The target is a general stress protein from Flavobacteriaceae. The site in question combines a helical surface with neighbouring loops and strand residues, and the binder is a nanobody.

Target sequence: MGLFDSFLHNETPKWPGFSLESMAQLEELIESSFSIPQLVFKHSTRCSISRYVLNDFISGYSFSAPDFGAWYLDLLNFRSISNAVAERLEVTHQSPQLLVIKNGKVVAHGSHEQINSLALSSFLN

Starting nanobody: QVQLAESGGGLVQPGGSLRLSCSASGGTDDINTMGWYRQAPGKQRELVASISMLPSGVTNYADSVKGRFTISRDNVEKRVYLEMNNLKPEDTAVYYCNANEWDINYWGQGTQVTVSS

Folding the sequences together gives this model.
């Protein structure tokens, strides 16, 4: 009866991977993309519409660690990392945004409602 | 608050050209990206082209318009232009200017582009 307990928590569903919070991690995911495709989900914790898109993505996510490296980017708290993603990976910034990275390059991206239309299985190795 | 002013839509024959224009005003210093989305009846709004307002000026295009459409910017005036060449019936849609400021998205009112013989 978690929903009817006196302490309802409005928590985002668990992200199935890592949080991208440093330049060292950005280098790590880029290097890892030569072996396993990498996903970067840029999200704002203060935007309710963006939370809906994130929750929908997480609930439909059926992959595991060998399929993709999955990275969550809190773009408001990590603005310098968000800018580095856009400049380093040569992609225009959007929020929310999902990036698919293979061999050090963005091979697909989606923003807003199109995030959940990307056929992620088509990017598996 | 960012306001977007769009112009340039209309009716054109297949193979024709149009140029869309969009300008942003009202506190534009933090705009990261500007661009164009479109929505045809019964379809989701989709990216057409975007351009970074960061130093690189990198562009992105939907596969369906690559080679036919060109986005450009005036980063000082915060204007973007979409040159649409070799227009096809499938390009018929309402075209929306978009400006992104971190987690905030601003949208224009939309301008109709109709490609019909």
């Amino acid at each position: 009866m978690g929903l009817f307990d006196s302490f309802l928590h409005n928590e985002t569903p668990k992200w199935p991977g890592f949080s991208l919070e440093s330049m060292a991690q950005l280098e790590e995911l880029i290097e890892s993309s030569f072996s396993i495709p990498q996903l970067v989900f840029k999200h704002s914790t203060r935007c309710s519409i963006s939370r809906y898109v994130l929750n929908d993505f997480i609930s439909g996510y059926s992959f595991s660690a060998p399929d993709f490296g999955a990275w969550y980017l809190d773009l408001l708290n990590f603005r310098s990392i968000s800018n580095a993603v856009a400049e380093r990976l040569e992609v225009t910034h959007q929020s929310p945004q999902l990036l698919v990275i293979k061999n050090g390059k963005v091979v697909a991206h989606g923003s807003h409602e199109q995030i959940n239309s990307l056929a992620l299985s088509s990017f598996l190795n | 608050q960012v306001q977007l002013a769009e112009s340039g839509g209309g009716l054109v024959q297949p193979g024709g050209s149009l140029r869309l224009s969009c300008s942003a005003s009202g506190g534009t210093d933090d705009i990261n990206t500007m661009g164009w989305y479109r929505q045809a009846p019964g379809k989701q709004r989709e990216l057409v082209a975007s351009i970074s307002m960061l130093p690189s000026g990198v562009t992105n295009y939907a596969d369906s318009v690559k080679g036919r459409f060109t986005i450009s910017r005036d980063n000082v005036e915060k204007r973007v232009y979409l040159e649409m060449n070799n227009l096809k019936p499938e390009d018929t849609a309402v075209y929306y200017c978009n400006a992104n400021e971190w987690d905030i998205n601003y949208w224009g009112q939309g301008t109709q582009v109709t490609v019909s013989s």

All structures here are predictions, and every effect on binding is computed from them rather than measured. Residues are numbered sequentially along each chain, not by an antibody scheme. Each step is compared with the parent sequence, the best design up to that point.

## Step 1: Position 102

What does a smaller ring in the binder's CDR3 loop, Trp102Phe, do? Predicted affinity increases, and the swap is kept. Both rings lie against the target's Arg79 and Asn83, and the backbone hydrogen bond to its His93 remains. Some contacts elsewhere disappear, so the contacts do not explain the gain.

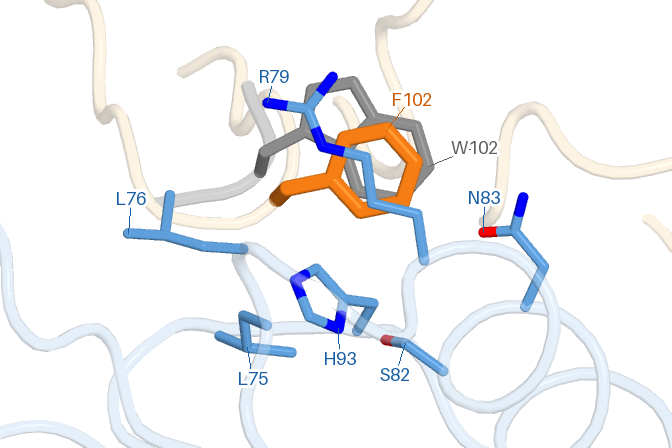
Trp102Phe, with the old side chain gray, the new one orange, and target residues including Arg79, Asn83 and His93 blue. The close-ups each come from a single predicted structure, whose polar contacts are dashed; the description keeps to bonds found in a majority of the models.

## Step 2: Positions 58 and 100

How does Val58Ala + Asn100Tyr, spanning CDR2 and CDR3, fare? The pair increases predicted affinity and joins the parent sequence. Ala58 touches target Glu90 and Val91 as valine did. Tyr100 trades a hydrogen bond to target His93 for packing along His93, Gln94 and Ser95. Binder Thr33 and Pro55 also gain contact with target Thr92 and Glu87, respectively. Neither swap can be credited alone.

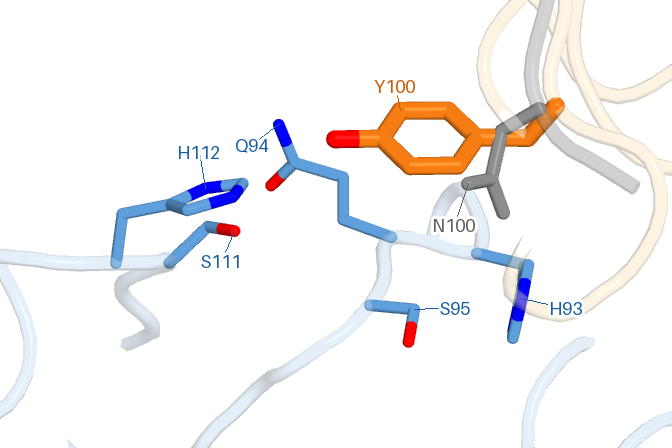
Asn100Tyr beside target His93, Gln94 and Ser95.

## Step 3: Position 54

Does a more flexible chain in CDR2, Leu54Met, help? No, predicted affinity decreases, so leucine stays. Both residues rest on Asn83 and Glu87 of the target helix; leucine's compact, branched shape may simply fit there better.

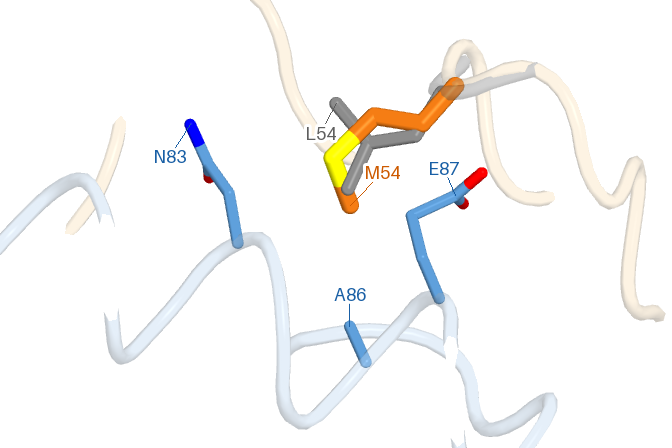
Leu54Met beside target Asn83, Ala86 and Glu87.

## Step 4: Position 102

What if Phe102Glu replaces the ring with an acid? Predicted affinity decreases, and phenylalanine is retained. Glutamate touches target Leu75 and Arg79 and hydrogen-bonds to Ser82, while binder Asp30 also reaches Arg79. Packing against target Asn83 is lost, however, suggesting that the new polar contacts cannot replace a broad ring.

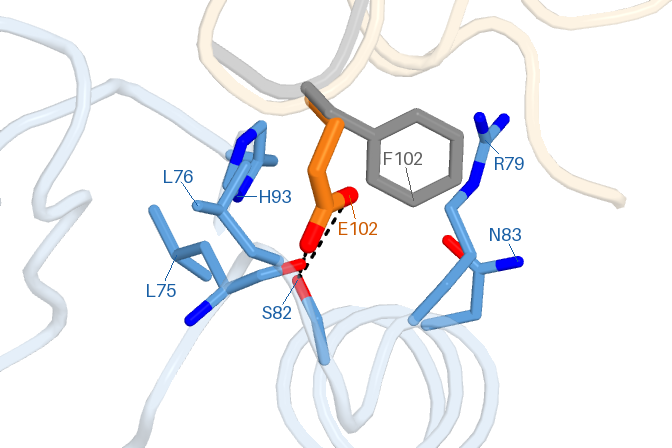
Phe102Glu among target Leu75, Arg79, Ser82 and Asn83.

## Step 5: Position 52

What comes of enlarging a CDR2 residue with Ser52Tyr? Predicted affinity decreases sharply, and the swap is dropped. Serine only grazes target Glu87 and Thr92. The variant cannot be placed reliably on the target, perhaps because there is no room for a ring.

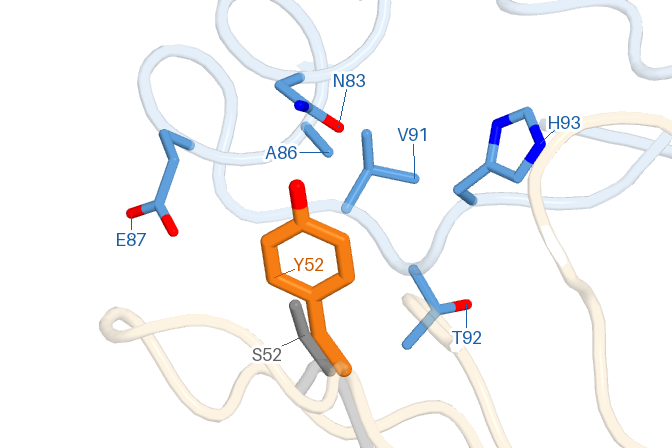
Ser52Tyr near target Glu87 and Thr92.

## Step 6: Position 33

Does Thr33His suit CDR1? A large decrease in predicted affinity leaves threonine in place. It sits against target Thr92 and hydrogen-bonds to the backbone of His93. Histidine yields no dependable complex, possibly because that bond needs a short side chain.

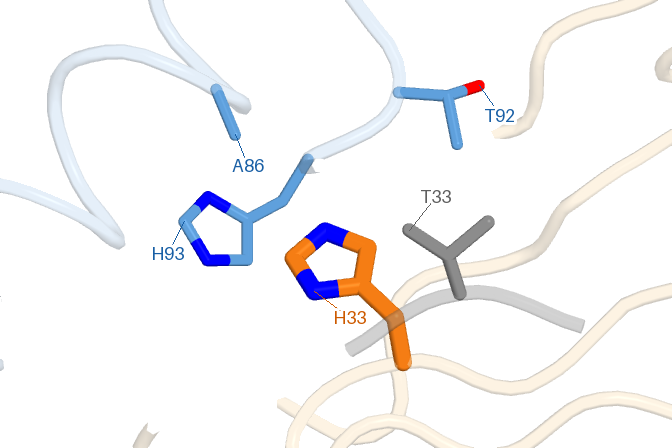
Thr33His near target Ala86, Thr92 and His93.

## Step 7: Position 32

And Asn32Leu, next door in CDR1? Predicted affinity falls steeply, so the parent sequence stands. In it, Asn32 hydrogen-bonds to target Asn83 and touches His93. Leucine is similar in size but cannot make that bond, a plausible cause, although its binding geometry is uncertain.

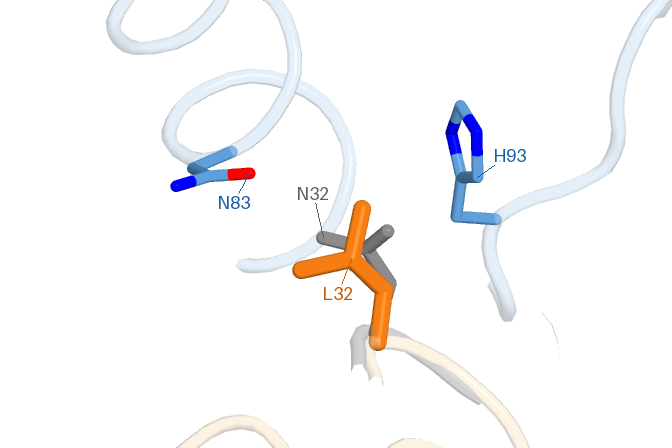
Asn32Leu beside target Asn83 and His93.

## Step 8: Position 100

How does CDR3 respond to Tyr100Pro? Predicted affinity decreases greatly, and tyrosine stays. No convincing arrangement replaces its packing along target His93, Gln94 and Ser95. Proline restricts the backbone and lacks an amide hydrogen, so it may distort the loop.

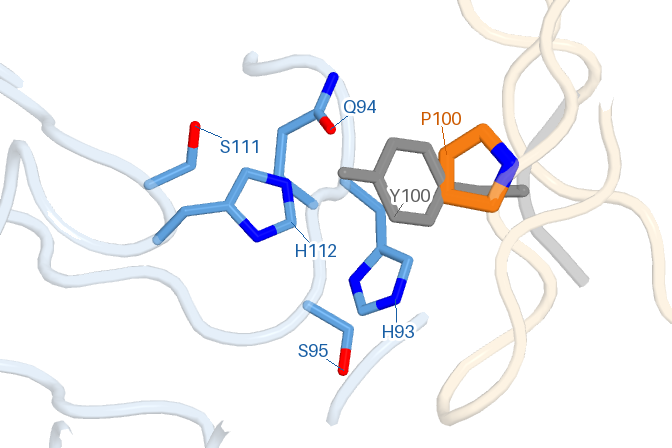
Tyr100Pro near target His93, Gln94 and Ser95.

## Step 9: Position 50

What does Ser50Asn do in CDR2? It increases predicted affinity and is carried forward. Like serine, asparagine touches and hydrogen-bonds to target Thr92, while binder Thr33 loses its packing there. The longer amide may make a better-placed bond, though the contacts alone do not show why.

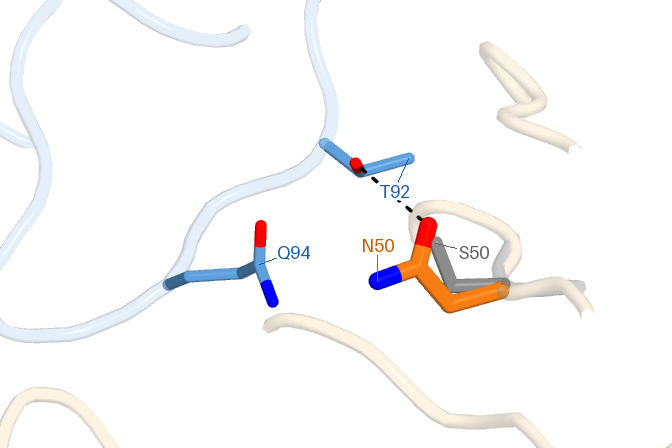
Ser50Asn beside target Thr92 and Gln94.

## Step 10: Position 102

Does adding a hydroxyl through Phe102Tyr matter? Predicted affinity is about unchanged, and phenylalanine remains. Tyrosine keeps the same contacts and adds a hydrogen bond to target Asn83, which may only repay the cost of taking the hydroxyl out of water.

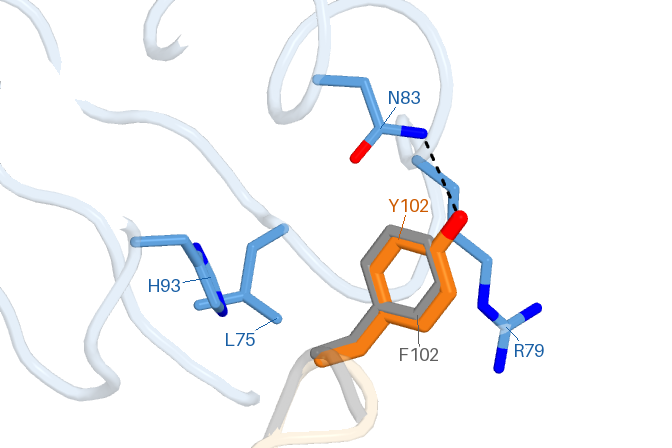
Phe102Tyr beside target Arg79, Asn83 and His93.

## Step 11: Position 102

What about a branched hydrophobic residue, with Phe102Ile? The swap decreases predicted affinity and is set aside. Isoleucine reaches target Leu75 and Arg79 but leaves Asn83, and binder Tyr100 loses touch with target His93. As with glutamate, uncovering Asn83 may be the cost.

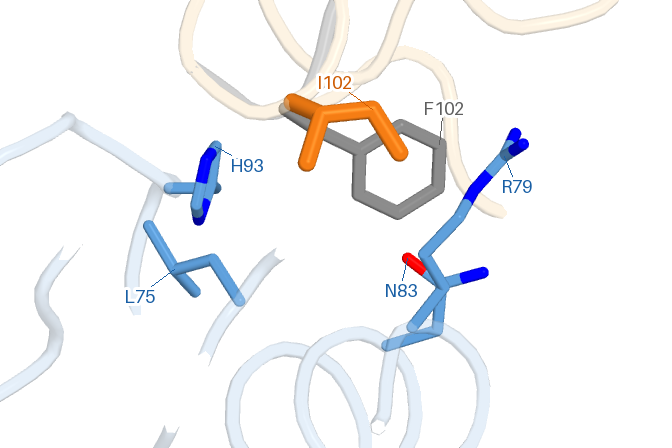
Phe102Ile among target Leu75, Arg79 and Asn83.

## Step 12: Position 100

Is a positive charge, from Tyr100Arg, useful? No, predicted affinity drops far below that of the parent sequence, which is retained. With no trustworthy complex, one can only infer that a long, charged chain suits target His93, Gln94 and Ser95 less well than tyrosine does.

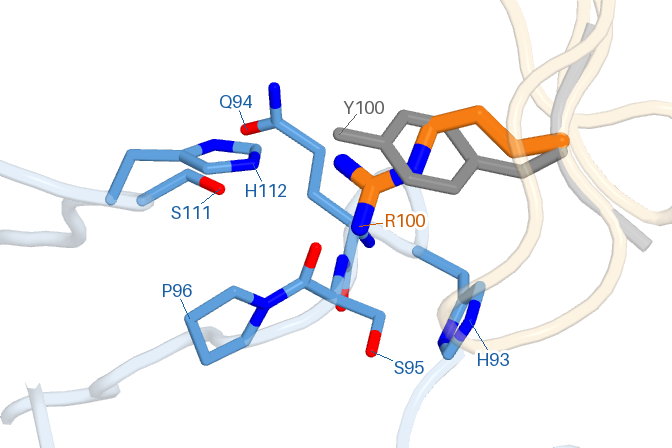
Tyr100Arg laid onto the earlier design's pose, near target His93, Gln94 and Ser95.

## Step 13: Positions 33 and 103

What follows when Thr33Asp + Asp103Arg alters charges in CDR1 and CDR3? Predicted affinity decreases sharply, no reliable complex emerges, and neither swap is kept. Binder Asp103 forms a salt bridge with target Arg46 and a hydrogen bond with Ser44, so arginine would probably be repelled. Asp33 could also lose threonine's bond to the target backbone; the two effects cannot be separated.

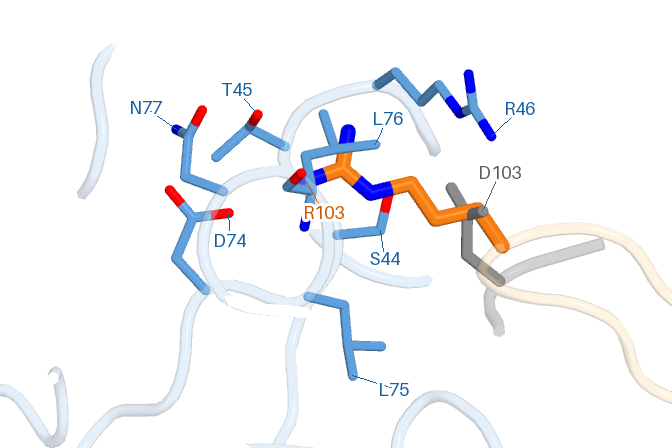
Asp103Arg laid onto the earlier design's pose, near target Ser44 and Arg46.

## Step 14: Positions 102 and 103

Can the CDR3 ring move one place along, with Phe102Gln + Asp103Trp? The result is a large decrease in predicted affinity, and the pair is discarded. It removes both the ring against target Arg79 and Asn83 and the acid facing Arg46. Either loss could matter, and the variant's placement is unresolved.

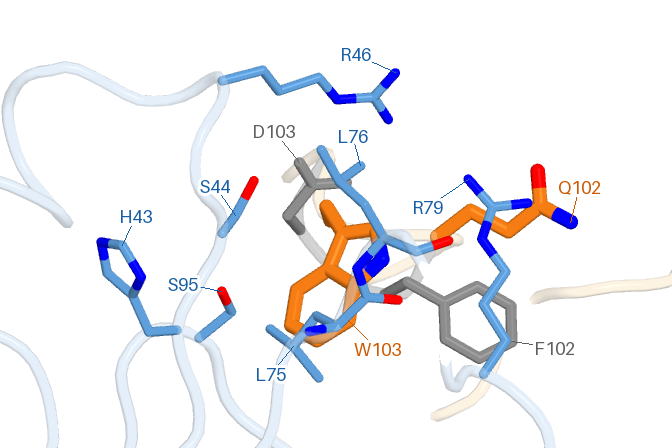
Phe102Gln + Asp103Trp laid onto the earlier design's pose, near target Ser44, Arg46 and Arg79.

## Step 15: Position 100

How does Tyr100Ile compare? Predicted affinity holds roughly steady, and the parent sequence keeps tyrosine. Isoleucine touches only target Gln94, which suggests that the ring's contacts with His93 and Ser95 are dispensable.

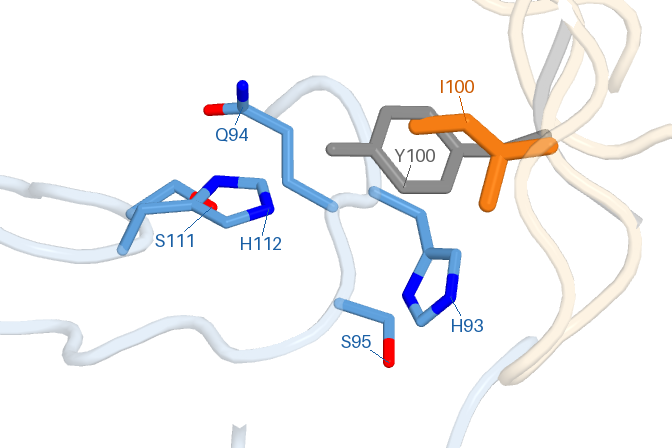
Tyr100Ile beside target His93, Gln94 and Ser95.

## Step 16: Positions 33 and 52

What do longer polar chains, Thr33Gln + Ser52Gln, bring? They decrease predicted affinity greatly and are not adopted. Thr33 bonds to the backbone of target His93, and Ser52 lies close to target Thr92. Crowding would fit the earlier swaps at both positions, but there is no credible complex to confirm it.

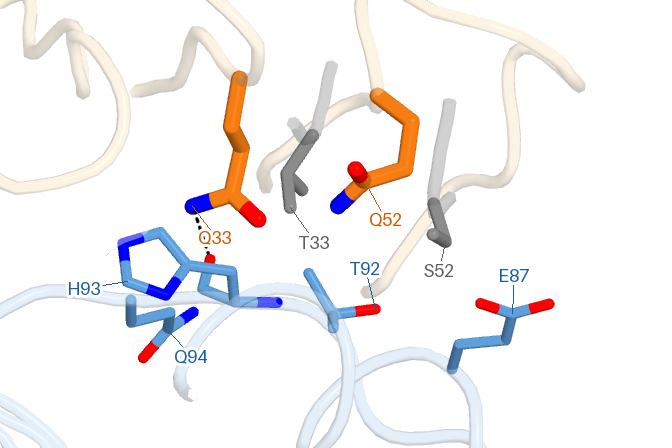
Thr33Gln + Ser52Gln near target Glu87, Thr92 and His93.

## Step 17: Positions 100 and 102

Where does Tyr100Gln + Phe102Trp lead? Predicted affinity barely moves, so the parent sequence stands. Gln100 keeps only the contact with target Gln94, while Trp102 adds target Leu75 to phenylalanine's partners. The swaps may each be neutral or may offset one another.

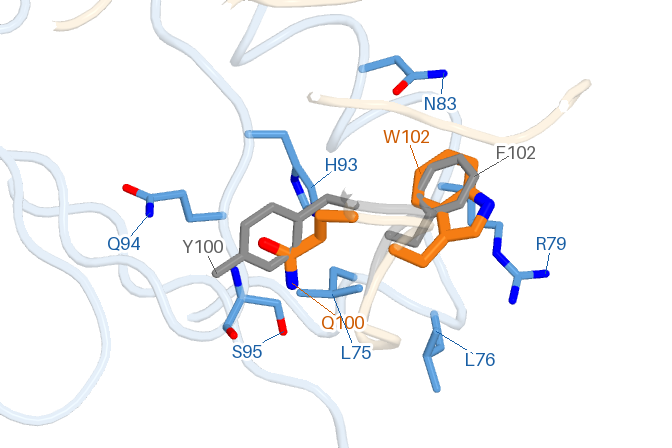
Tyr100Gln + Phe102Trp among target Leu75, Arg79, Asn83 and Gln94.

## Step 18: Position 54

Does a large ring in CDR2, Leu54Trp, pay off? Predicted affinity decreases, and leucine is kept. Tryptophan meets the same target residues, Asn83 and Glu87, so its bulk finds no new partner. As with methionine, shape is a possible explanation.

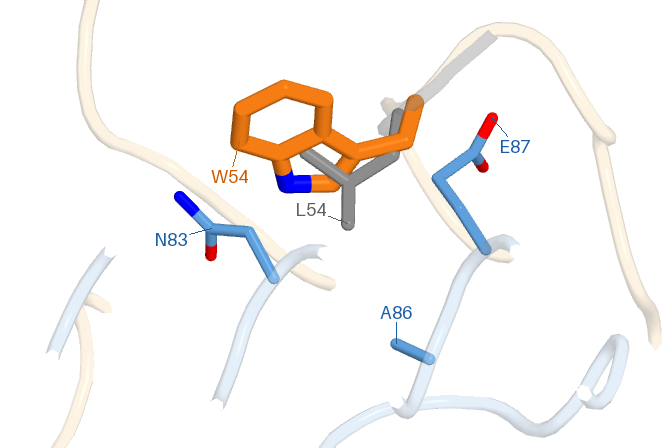
Leu54Trp beside target Asn83, Ala86 and Glu87.

## The resulting design

The best design carries Ser50Asn + Val58Ala + Asn100Tyr + Trp102Phe. Its predicted affinity is far above that of the starting nanobody, and its interface is modelled with confidence.

Final nanobody: QVQLAESGGGLVQPGGSLRLSCSASGGTDDINTMGWYRQAPGKQRELVANISMLPSGATNYADSVKGRFTISRDNVEKRVYLEMNNLKPEDTAVYYCNAYEFDINYWGQGTQVTVSS

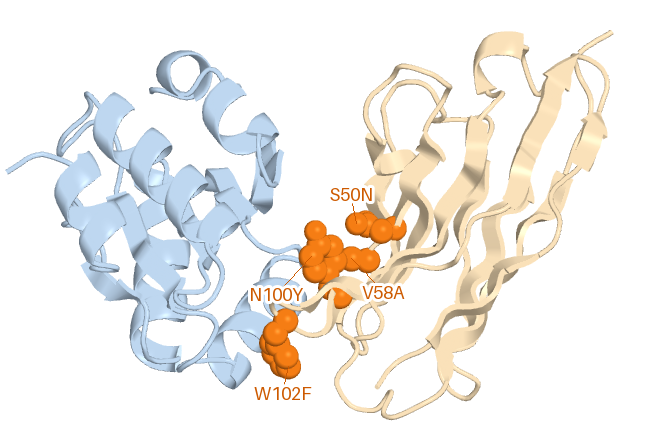
The final complex, with the target pale blue, the binder pale orange and the side chains that differ from the start as orange spheres.

The predictions favor short polar side chains around the target's Thr92 and His93: on the binder, Asn32, Thr33 and Asn50 supply hydrogen bonds, and Ser52 stays small. Along the target's Asn83 to Val91, they favor leucine at binder position 54, with Ser56 bonding to target Glu87 and alanine sufficing at 58.

In CDR3, they favor an aromatic ring at 102 that covers target Arg79 and Asn83. Aspartate at 103 pairs with target Arg46 and looks worth keeping, though it is never changed alone. Position 100 accepts tyrosine or isoleucine against target Gln94, and glutamine at least alongside Trp102.

The predictions argue against leucine at binder position 32, added bulk at 33 or 52, methionine or tryptophan at 54, proline or arginine at 100, and giving up the ring at 102.